Case study: a three-helix minibinder against a cyanobacterial ketosteroid isomerase

The target is a probable ketosteroid isomerase from Cyanophyceae; the chain studied may be one domain of the full protein.

Target sequence: MILKKNMSIETTISEYYNSLAAMNPQGWLDSLAEDAAIYDPVGKPALNPEKDSEKLFTILTKFYSKFEIERESLFIVNHEAAVKWKMTVISKNGKEANAEGITTFKLNEAGKITEVKAYWDENQLKSQLM

The binder is a 68-residue minibinder. Its parent at the outset was:

Starting binder sequence: MKSRRSARGGAMASLSFFVVLALPGIYAYLEEVREAARSGSVSSEEIEEMVEEVREALEELFEIERDQ

Predicted structure:
């Protein structure tokens, strides 16, 4: 049961990241609980996924040709997970930027993400793109 | 535009995430527009289209603010 639960949690987290990379708002929303709160980065106000998903993916599609997250490590304990990641973005004008961070996830008993907290410094992107 | 509205705490709260992704992307695109205009590598009509895309993106960011 623990291995099947961890596979379900890993699958949900994969759906979250793969949907962002594929610029797929429905897949991204499917990984999230209705009341999910996304703190990305931590220290900023929470994103409301249902309300904000269309604008998020419009921006990603309009201004980025590549948005990729490589998950270097994944640790699952109970209904929580921590991911160490590296991000690569390429803007439509060909500029490349890289960032890294750690993100924690909380999931409910239905296996949907209820909280995302992304620990990274946004200046990594700003300094390379701006 | 919506100068008579009260505070929009919820919309401002959500906008910060989009600012992290949106502003660097818009900035990079604006640099491309500026170089295209300076070099003459694209037509005036193409530059106008590029500028319109920037304007639309900024309006989308502010529309999120309006939906409080």
């Amino acid at each position: 049961m623990i291995l099947k639960k961890n596979m379900s949690i890993e699958t949900t987290i994969s759906e979250y990241y793969n949907s962002l990379a594929a610029m797929n708002p429905q897949g991204w929303l499917d990984s999230l609980a209705e009341d999910a709160a996304i703190y990305d980065p931590v220290g900023k106000p929470a994103l409301n996924p249902e309300k904000d998903s269309e604008k998020l993916f419009t921006i990603l599609t309009k201004f980025y040709s590549k948005f990729e997250i490589e998950r270097e490590s994944l640790f699952i304990v109970n209904h929580e997970a921590a991911v160490k990641w590296k991000m690569t973005v390429i803007s439509k004008n060909g500029k490349e930027a890289n960032a890294e961070g750690i993100t924690t996830f909380k999931l409910n008993e239905a296996g949907k993400i209820t909280e995302v907290k992304a620990y990274w410094d946004e200046n990594q992107l700003k300094s390379q793109l701006m | 535009m919506k100068s008579r509205r009260s505070a929009r705490g919820g919309a401002m709260a959500s906008l910060s995430f989009f600012v992290v992704l949106a502003l660097p992307g818009i900035y990079a695109y604006l640099e491309e527009v500026r170089e295209a205009a300076r070099s003459g590598s694209v037509s005036s009509e193409e530059i106008e289209e590029m500028v319109e895309e920037v304007r639309e993106a900024l309006e989308e960011l502010f529309e999120i603010e309006r939906d409080q």

The site on the target combines greasy and charged surface. One target helix offers Lys51, Asp52, Lys55, Leu56, Ile59 and Phe63, and the C-terminal end offers Leu125, Lys126, Leu129 and Met130. Between them lie Trp120, Tyr64, Asn93 and a loop running from Asp40 to Leu47. The binder meets this surface mainly with its second helix (about residues 17 to 32) and its third (about 53 to 67). Every structure and every outcome below is a computer prediction, not a laboratory result.

1. The first candidate carried A13E, E63Q and I64E. In the parent, Ala13 touched the target's Pro45, Glu63 formed a salt bridge with Lys55, and Ile64 lay against the same lysine. The combination is predicted to be neutral, and the parent was retained. Gln63 lost the salt bridge, while Glu64 made a new one with Lys55 but also sat near Asp52, a like charge. Attraction and repulsion may have roughly cancelled.

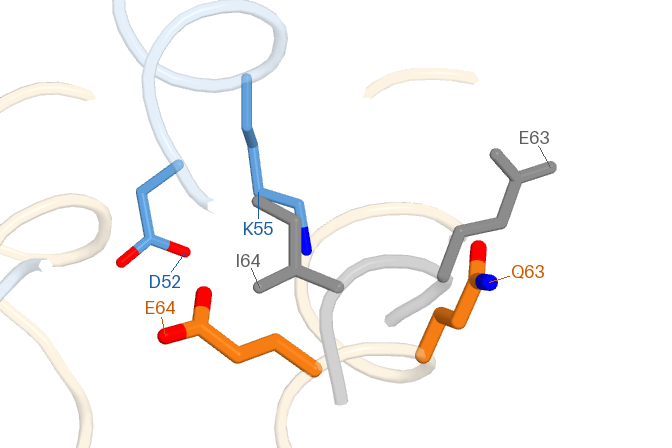
Close-up of I64E and E63Q with target residues Asp52 and Lys55; the old side chains are gray, the new ones orange and the target's residues blue. These views use one predicted model apiece and draw its polar contacts as dashes; the text counts only contacts that most of the models share.

2. The next candidate had a single mutation, L15G, in the loop before the second helix. Leu15 had no lasting contact with the target. The modelled interface neither improved nor deteriorated, so the parent stayed. Gly15 only grazed Lys44 and Pro45. Removing a side chain that did little at the interface would be expected to cost little.

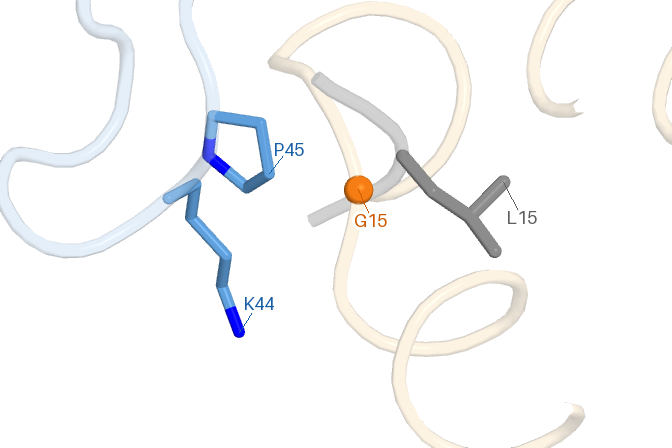
Close-up of L15G near target residues Lys44 and Pro45, with the old binder laid onto the new pose.

3. V20T changed a second-helix residue that rested against the target's Trp120 and Glu122. The mutation is predicted to be neutral, and it was not carried forward. Thr20 hydrogen-bonded to Glu122 and touched Lys126, but gave up Trp120. A likely reading is that the polar gain was paid for with nonpolar contact.

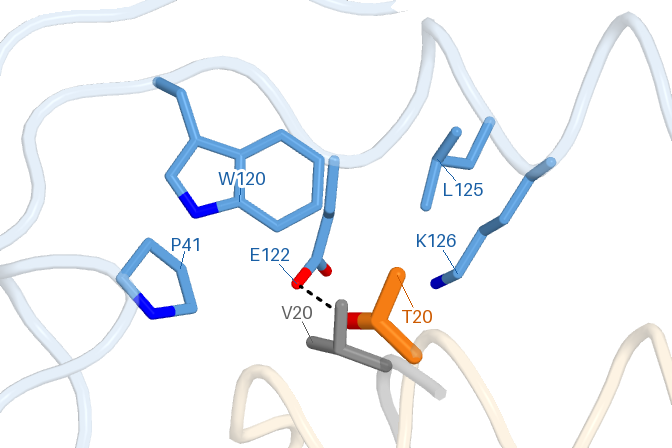
Close-up of V20T with target residues Pro41, Trp120, Glu122, Leu125 and Lys126.

4. S14A altered another loop residue, one that made only slight contact with Pro45, Ala46 and Leu47 of the target. Predicted binding was essentially unchanged, and the parent was kept. Ala14 still brushed Pro45. The serine had made no hydrogen bond to the target, which probably explains why losing its hydroxyl mattered little.

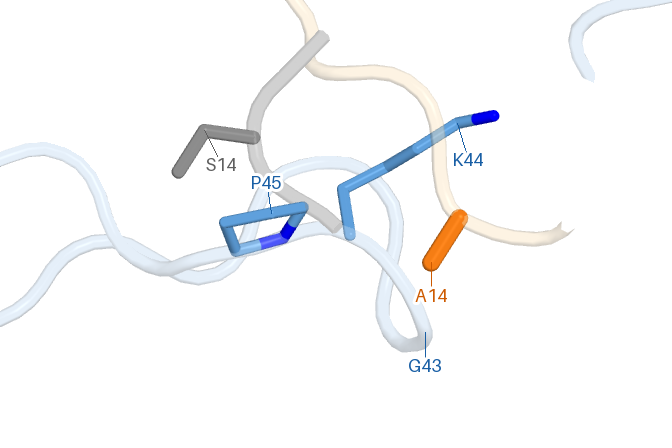
Close-up of S14A near target residues Gly43, Lys44 and Pro45, with the old binder laid onto the new pose.

5. Here S14V was paired with F18L. Ser14 was the same lightly engaged residue, whereas Phe18 was a central one, lying against Leu47, Asp52, Lys55, Leu56 and Ile59 of the target. The pair is predicted to be neutral, so the parent did not change. Val14 made no lasting contact, and Leu18 kept Lys55, Leu56 and Ile59. Leucine is also nonpolar, which may be why the smaller side chain sufficed.

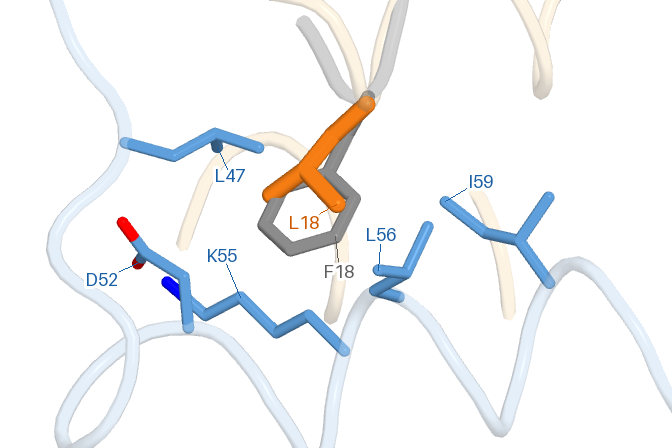
Close-up of F18L with target residues Leu47, Asp52, Lys55, Leu56 and Ile59.

6. F17V shortened the side chain at the start of the second helix, where Phe17 touched the target's Asp40 and Leu56. Again the computed interface held level, and the parent was retained. Val17 kept Asp40 and exchanged Leu56 for Leu47. One nonpolar contact seems to have replaced another.

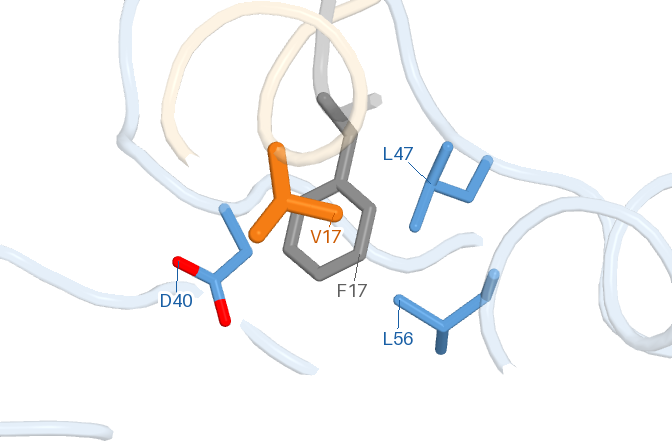
Close-up of F17V with target residues Asp40, Leu47 and Leu56.

7. This candidate joined I26E, E60D and Q68E. Ile26 rested on the target's Phe63, Glu60 lay along Lys55, and Gln68 only skimmed Lys51. The trio is predicted to be deleterious, and the parent was kept. The model settled on no reliable placement, so there are no new contacts to interpret. Placing a charge where Ile26 had met an aromatic ring is a plausible cause, but the three mutations were not separated.

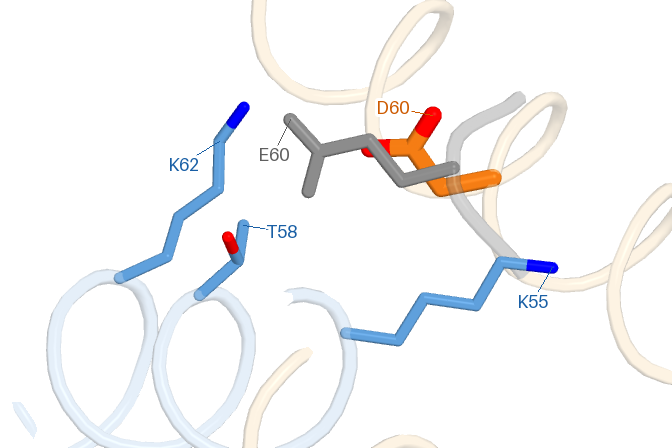
Close-up of E60D with target residues Lys55, Thr58 and Lys62.

8. L21Y enlarged a second-helix residue whose backbone hydrogen-bonded to the target's Tyr64. The change is predicted to be neutral, leaving the parent in place. Tyr21 kept that backbone bond, added a hydrogen bond to Asp40, and met Phe67, Trp120 and Leu125. Meanwhile Phe18 lost Leu47, Asp52 and Leu56, so the larger side chain may have gained its contacts at a neighbor's expense.

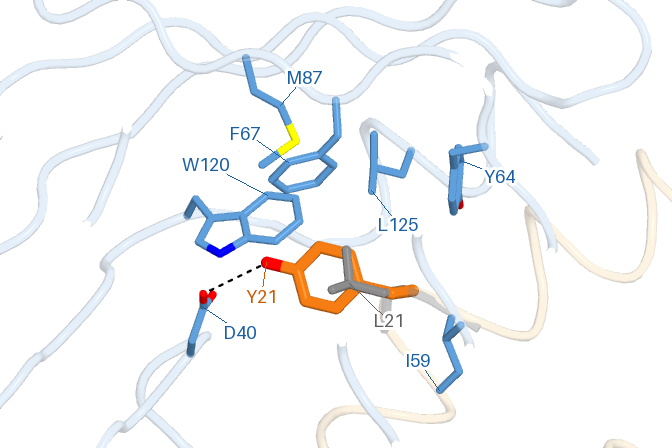
Close-up of L21Y with target residues Asp40, Ile59, Tyr64, Phe67, Met87, Trp120 and Leu125.

9. F18L returned, now with E60Q and I64N. Phe18 had its broad contact with Leu47, Asp52, Lys55, Leu56 and Ile59, while Glu60 and Ile64 both lay against Lys55. The combination is predicted to be neither beneficial nor harmful, and it was set aside. All three new residues kept the contacts of the old ones, although Glu63 lost its salt bridge with Lys55. The largely preserved contacts fit the unchanged outcome.

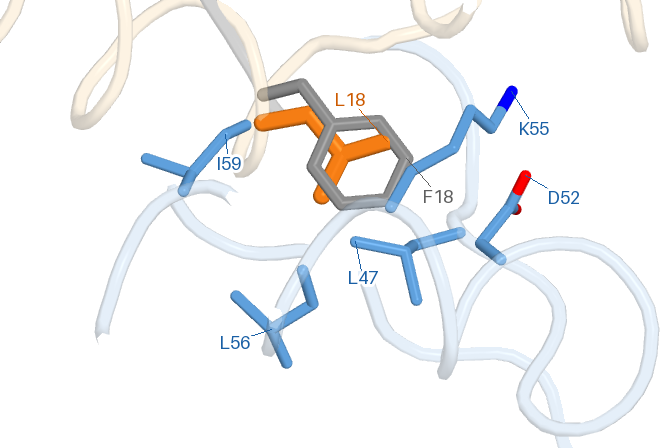
Close-up of F18L, from the candidate that also carried E60Q and I64N, with target residues Leu47, Asp52, Lys55, Leu56 and Ile59.

10. P24F was combined with E56M and E60K. Pro24, in the second helix, touched the target's Leu129 and Met130; Glu56 made marginal contact with Lys62; Glu60 lay against Lys55. The modelled interface stayed about as good as before, and the parent was retained. Phe24 added Lys126 to its contacts, Met56 made none that lasted, and Lys60 moved to Ile59. Any benefit from the larger residue 24 could have been masked by the other two changes.

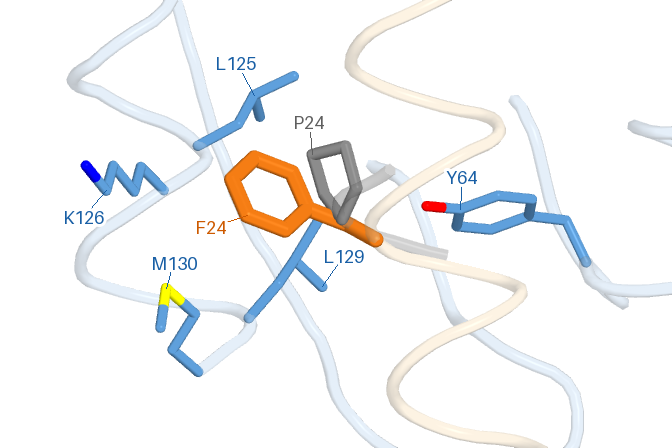
Close-up of P24F with target residues Tyr64, Leu125, Lys126, Leu129 and Met130.

11. P24L tested the same position alone, starting from the same proline and its contacts with Leu129 and Met130. It is predicted to boost binding, and this candidate became the new parent. Leu24 reached Leu125, Lys126, Leu129 and Met130. The binder also shifted, bringing Phe17 to Phe67, Met87 and Trp120. Leucine's greater nonpolar reach probably suits this greasy patch, though the shift may have contributed.

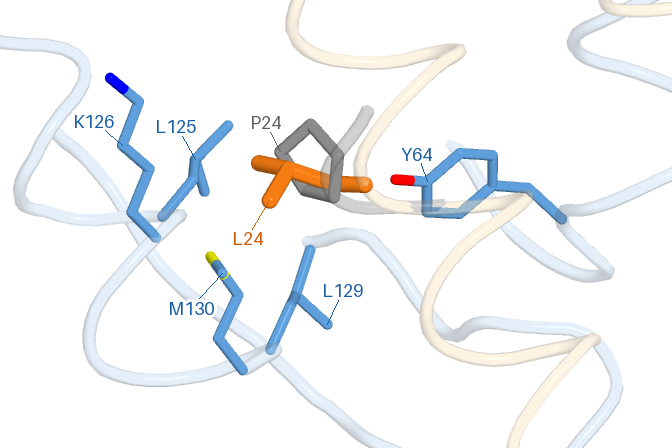
Close-up of P24L with target residues Tyr64, Leu125, Lys126, Leu129 and Met130.

12. Y27F and L61W were made together on the new parent. Tyr27 touched the target's Met130, and Leu61, in the third helix, lay on Ile59. The pair is predicted to diminish binding, and the parent stayed. No dependable placement emerged, so the contacts do not explain the result. Tryptophan's much greater bulk near Ile59 is one possible cause, but the loss of tyrosine's hydroxyl cannot be excluded.

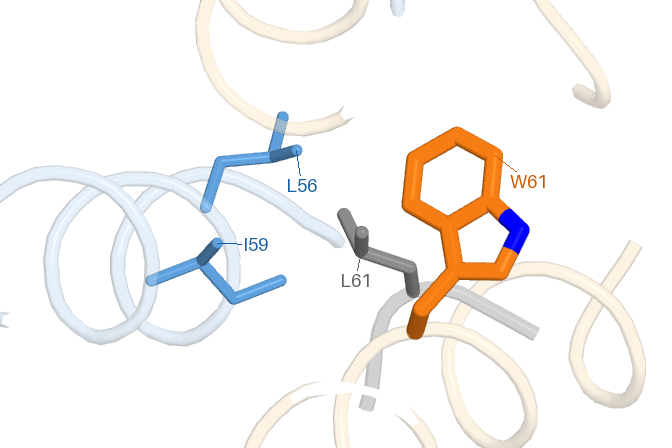
Close-up of L61W with target residues Leu56 and Ile59.

13. F17S was joined by E32D. Phe17 now touched Asp40, Phe67, Met87 and Trp120 and shared a backbone-to-backbone hydrogen bond with Asp40; Glu32 rested against Asn93. Together they are predicted to be beneficial, and the candidate became the parent. Ser17 kept the backbone bond and added side-chain hydrogen bonds to Asp40, while giving up Phe67 and Met87. Asp32 still met Asn93. A small polar residue beside Asp40 may account for the gain, but the mutations were not tested apart.

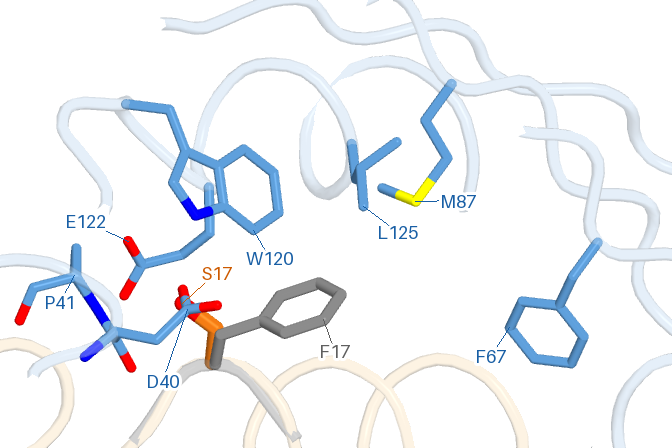
Close-up of F17S with target residues Asp40, Pro41, Phe67, Met87, Trp120, Glu122 and Leu125.

14. A28V added bulk in the second helix, where Ala28 offered only a backbone hydrogen bond to the target's Asn93. The modelled interface improved, and the mutation was carried forward. Val28 lay against Lys95 and Leu129, and Asp32 now hydrogen-bonded to Asn93. The extra nonpolar surface is a likely source of the gain.

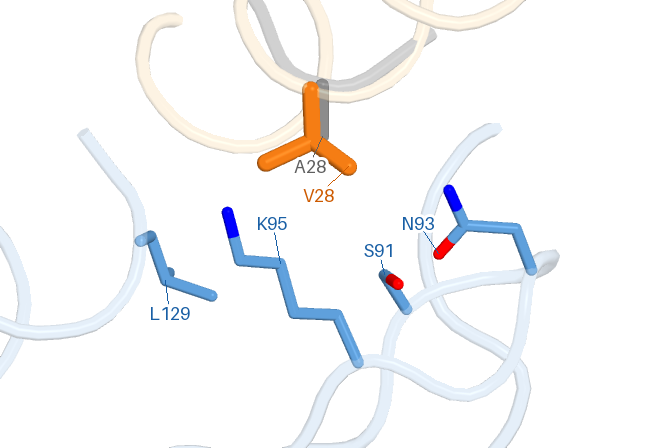
Close-up of A28V with target residues Ser91, Asn93, Lys95 and Leu129.

15. M12E, A57S and E60I came as a set. Met12 only grazed Lys44, Ala57 touched Phe63, and Glu60 made weak contact with Lys55 and Ile59. The set is predicted to be beneficial and became the parent. Glu12 had no lasting contact, Ser57 touched both Ile59 and Phe63, and Ile60 lay firmly against Lys55 and Ile59. Isoleucine's nonpolar match to Ile59 may have helped, but no single mutation can be credited.

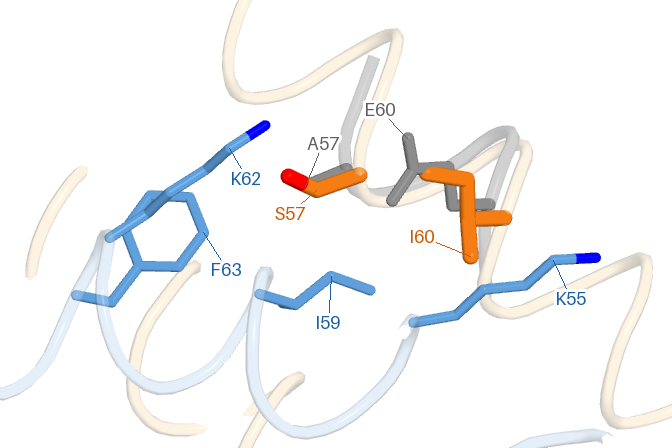
Close-up of A57S and E60I with target residues Lys55, Ile59, Lys62 and Phe63.

16. D67S changed the end of the third helix, where Asp67 formed a salt bridge with the target's Lys51. The mutation is predicted to be neutral, and the parent was retained. Ser67 made a hydrogen bond to Lys51 instead, a polar substitute that apparently served about as well.

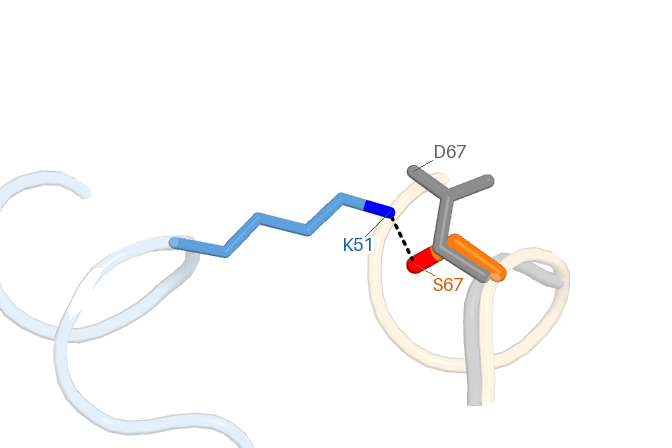
Close-up of D67S with target residue Lys51.

17. L15G was tried again, this time on a parent in which the backbone of Leu15 hydrogen-bonded to Lys44. Predicted binding did not change appreciably, and the parent stayed. Gly15 lost that bond and only skimmed Lys44. This single contact at the edge of the interface probably contributes little.

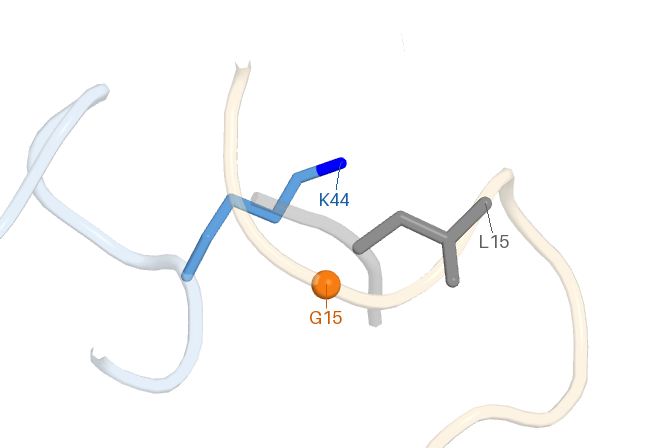
Close-up of L15G with target residue Lys44.

The best design overall was therefore the parent set by the fifteenth candidate. It carries M12E, F17S, P24L, A28V, E32D, A57S and E60I, and is predicted to bind far better than the starting binder.

Final binder sequence: MKSRRSARGGAEASLSSFVVLALLGIYVYLEDVREAARSGSVSSEEIEEMVEEVRESLEILFEIERDQ

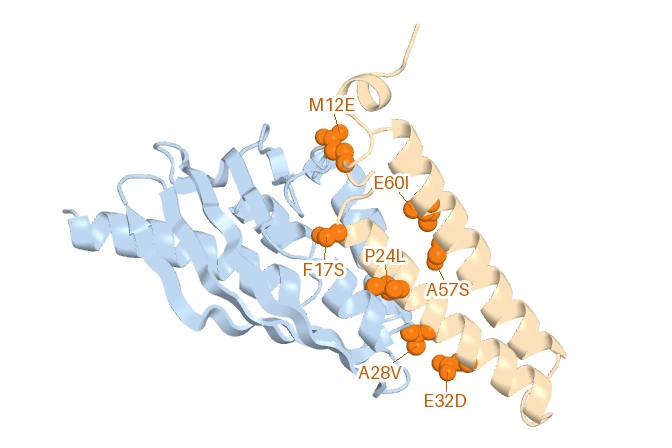
The whole final complex, with the target in pale blue, the binder in pale orange and the side chains that differ from the start as orange spheres.

What this target wants from a binder, as far as the predictions favor anything, is a nonpolar second helix with polar groups at chosen points. The clearest lessons are at positions 24 and 28, where single mutations isolated the gains: leucine for the patch of Leu125, Leu129 and Met130, and valine for Lys95 and Leu129. At position 17, serine beside Asp40 is favored over phenylalanine, though it arrived with E32D; valine, which cannot form side-chain hydrogen bonds, brought no gain. Aspartate at 32 suits Asn93, with the same shared credit.

On the third helix, isoleucine at 60 looks promising against Ile59, but its gain came with two other mutations. Position 18 needs a nonpolar side chain in the models, and leucine served about as well as phenylalanine within combinations. Position 67 needs a polar partner for Lys51, and either aspartate or serine will do. The loop at 14 and 15 tolerates change.

The predictions advise caution about a charge at position 26, which faces Phe63, and about tryptophan at 61, near Ile59. Both appeared only in combinations that fared worse, so these remain suspicions to test one mutation at a time.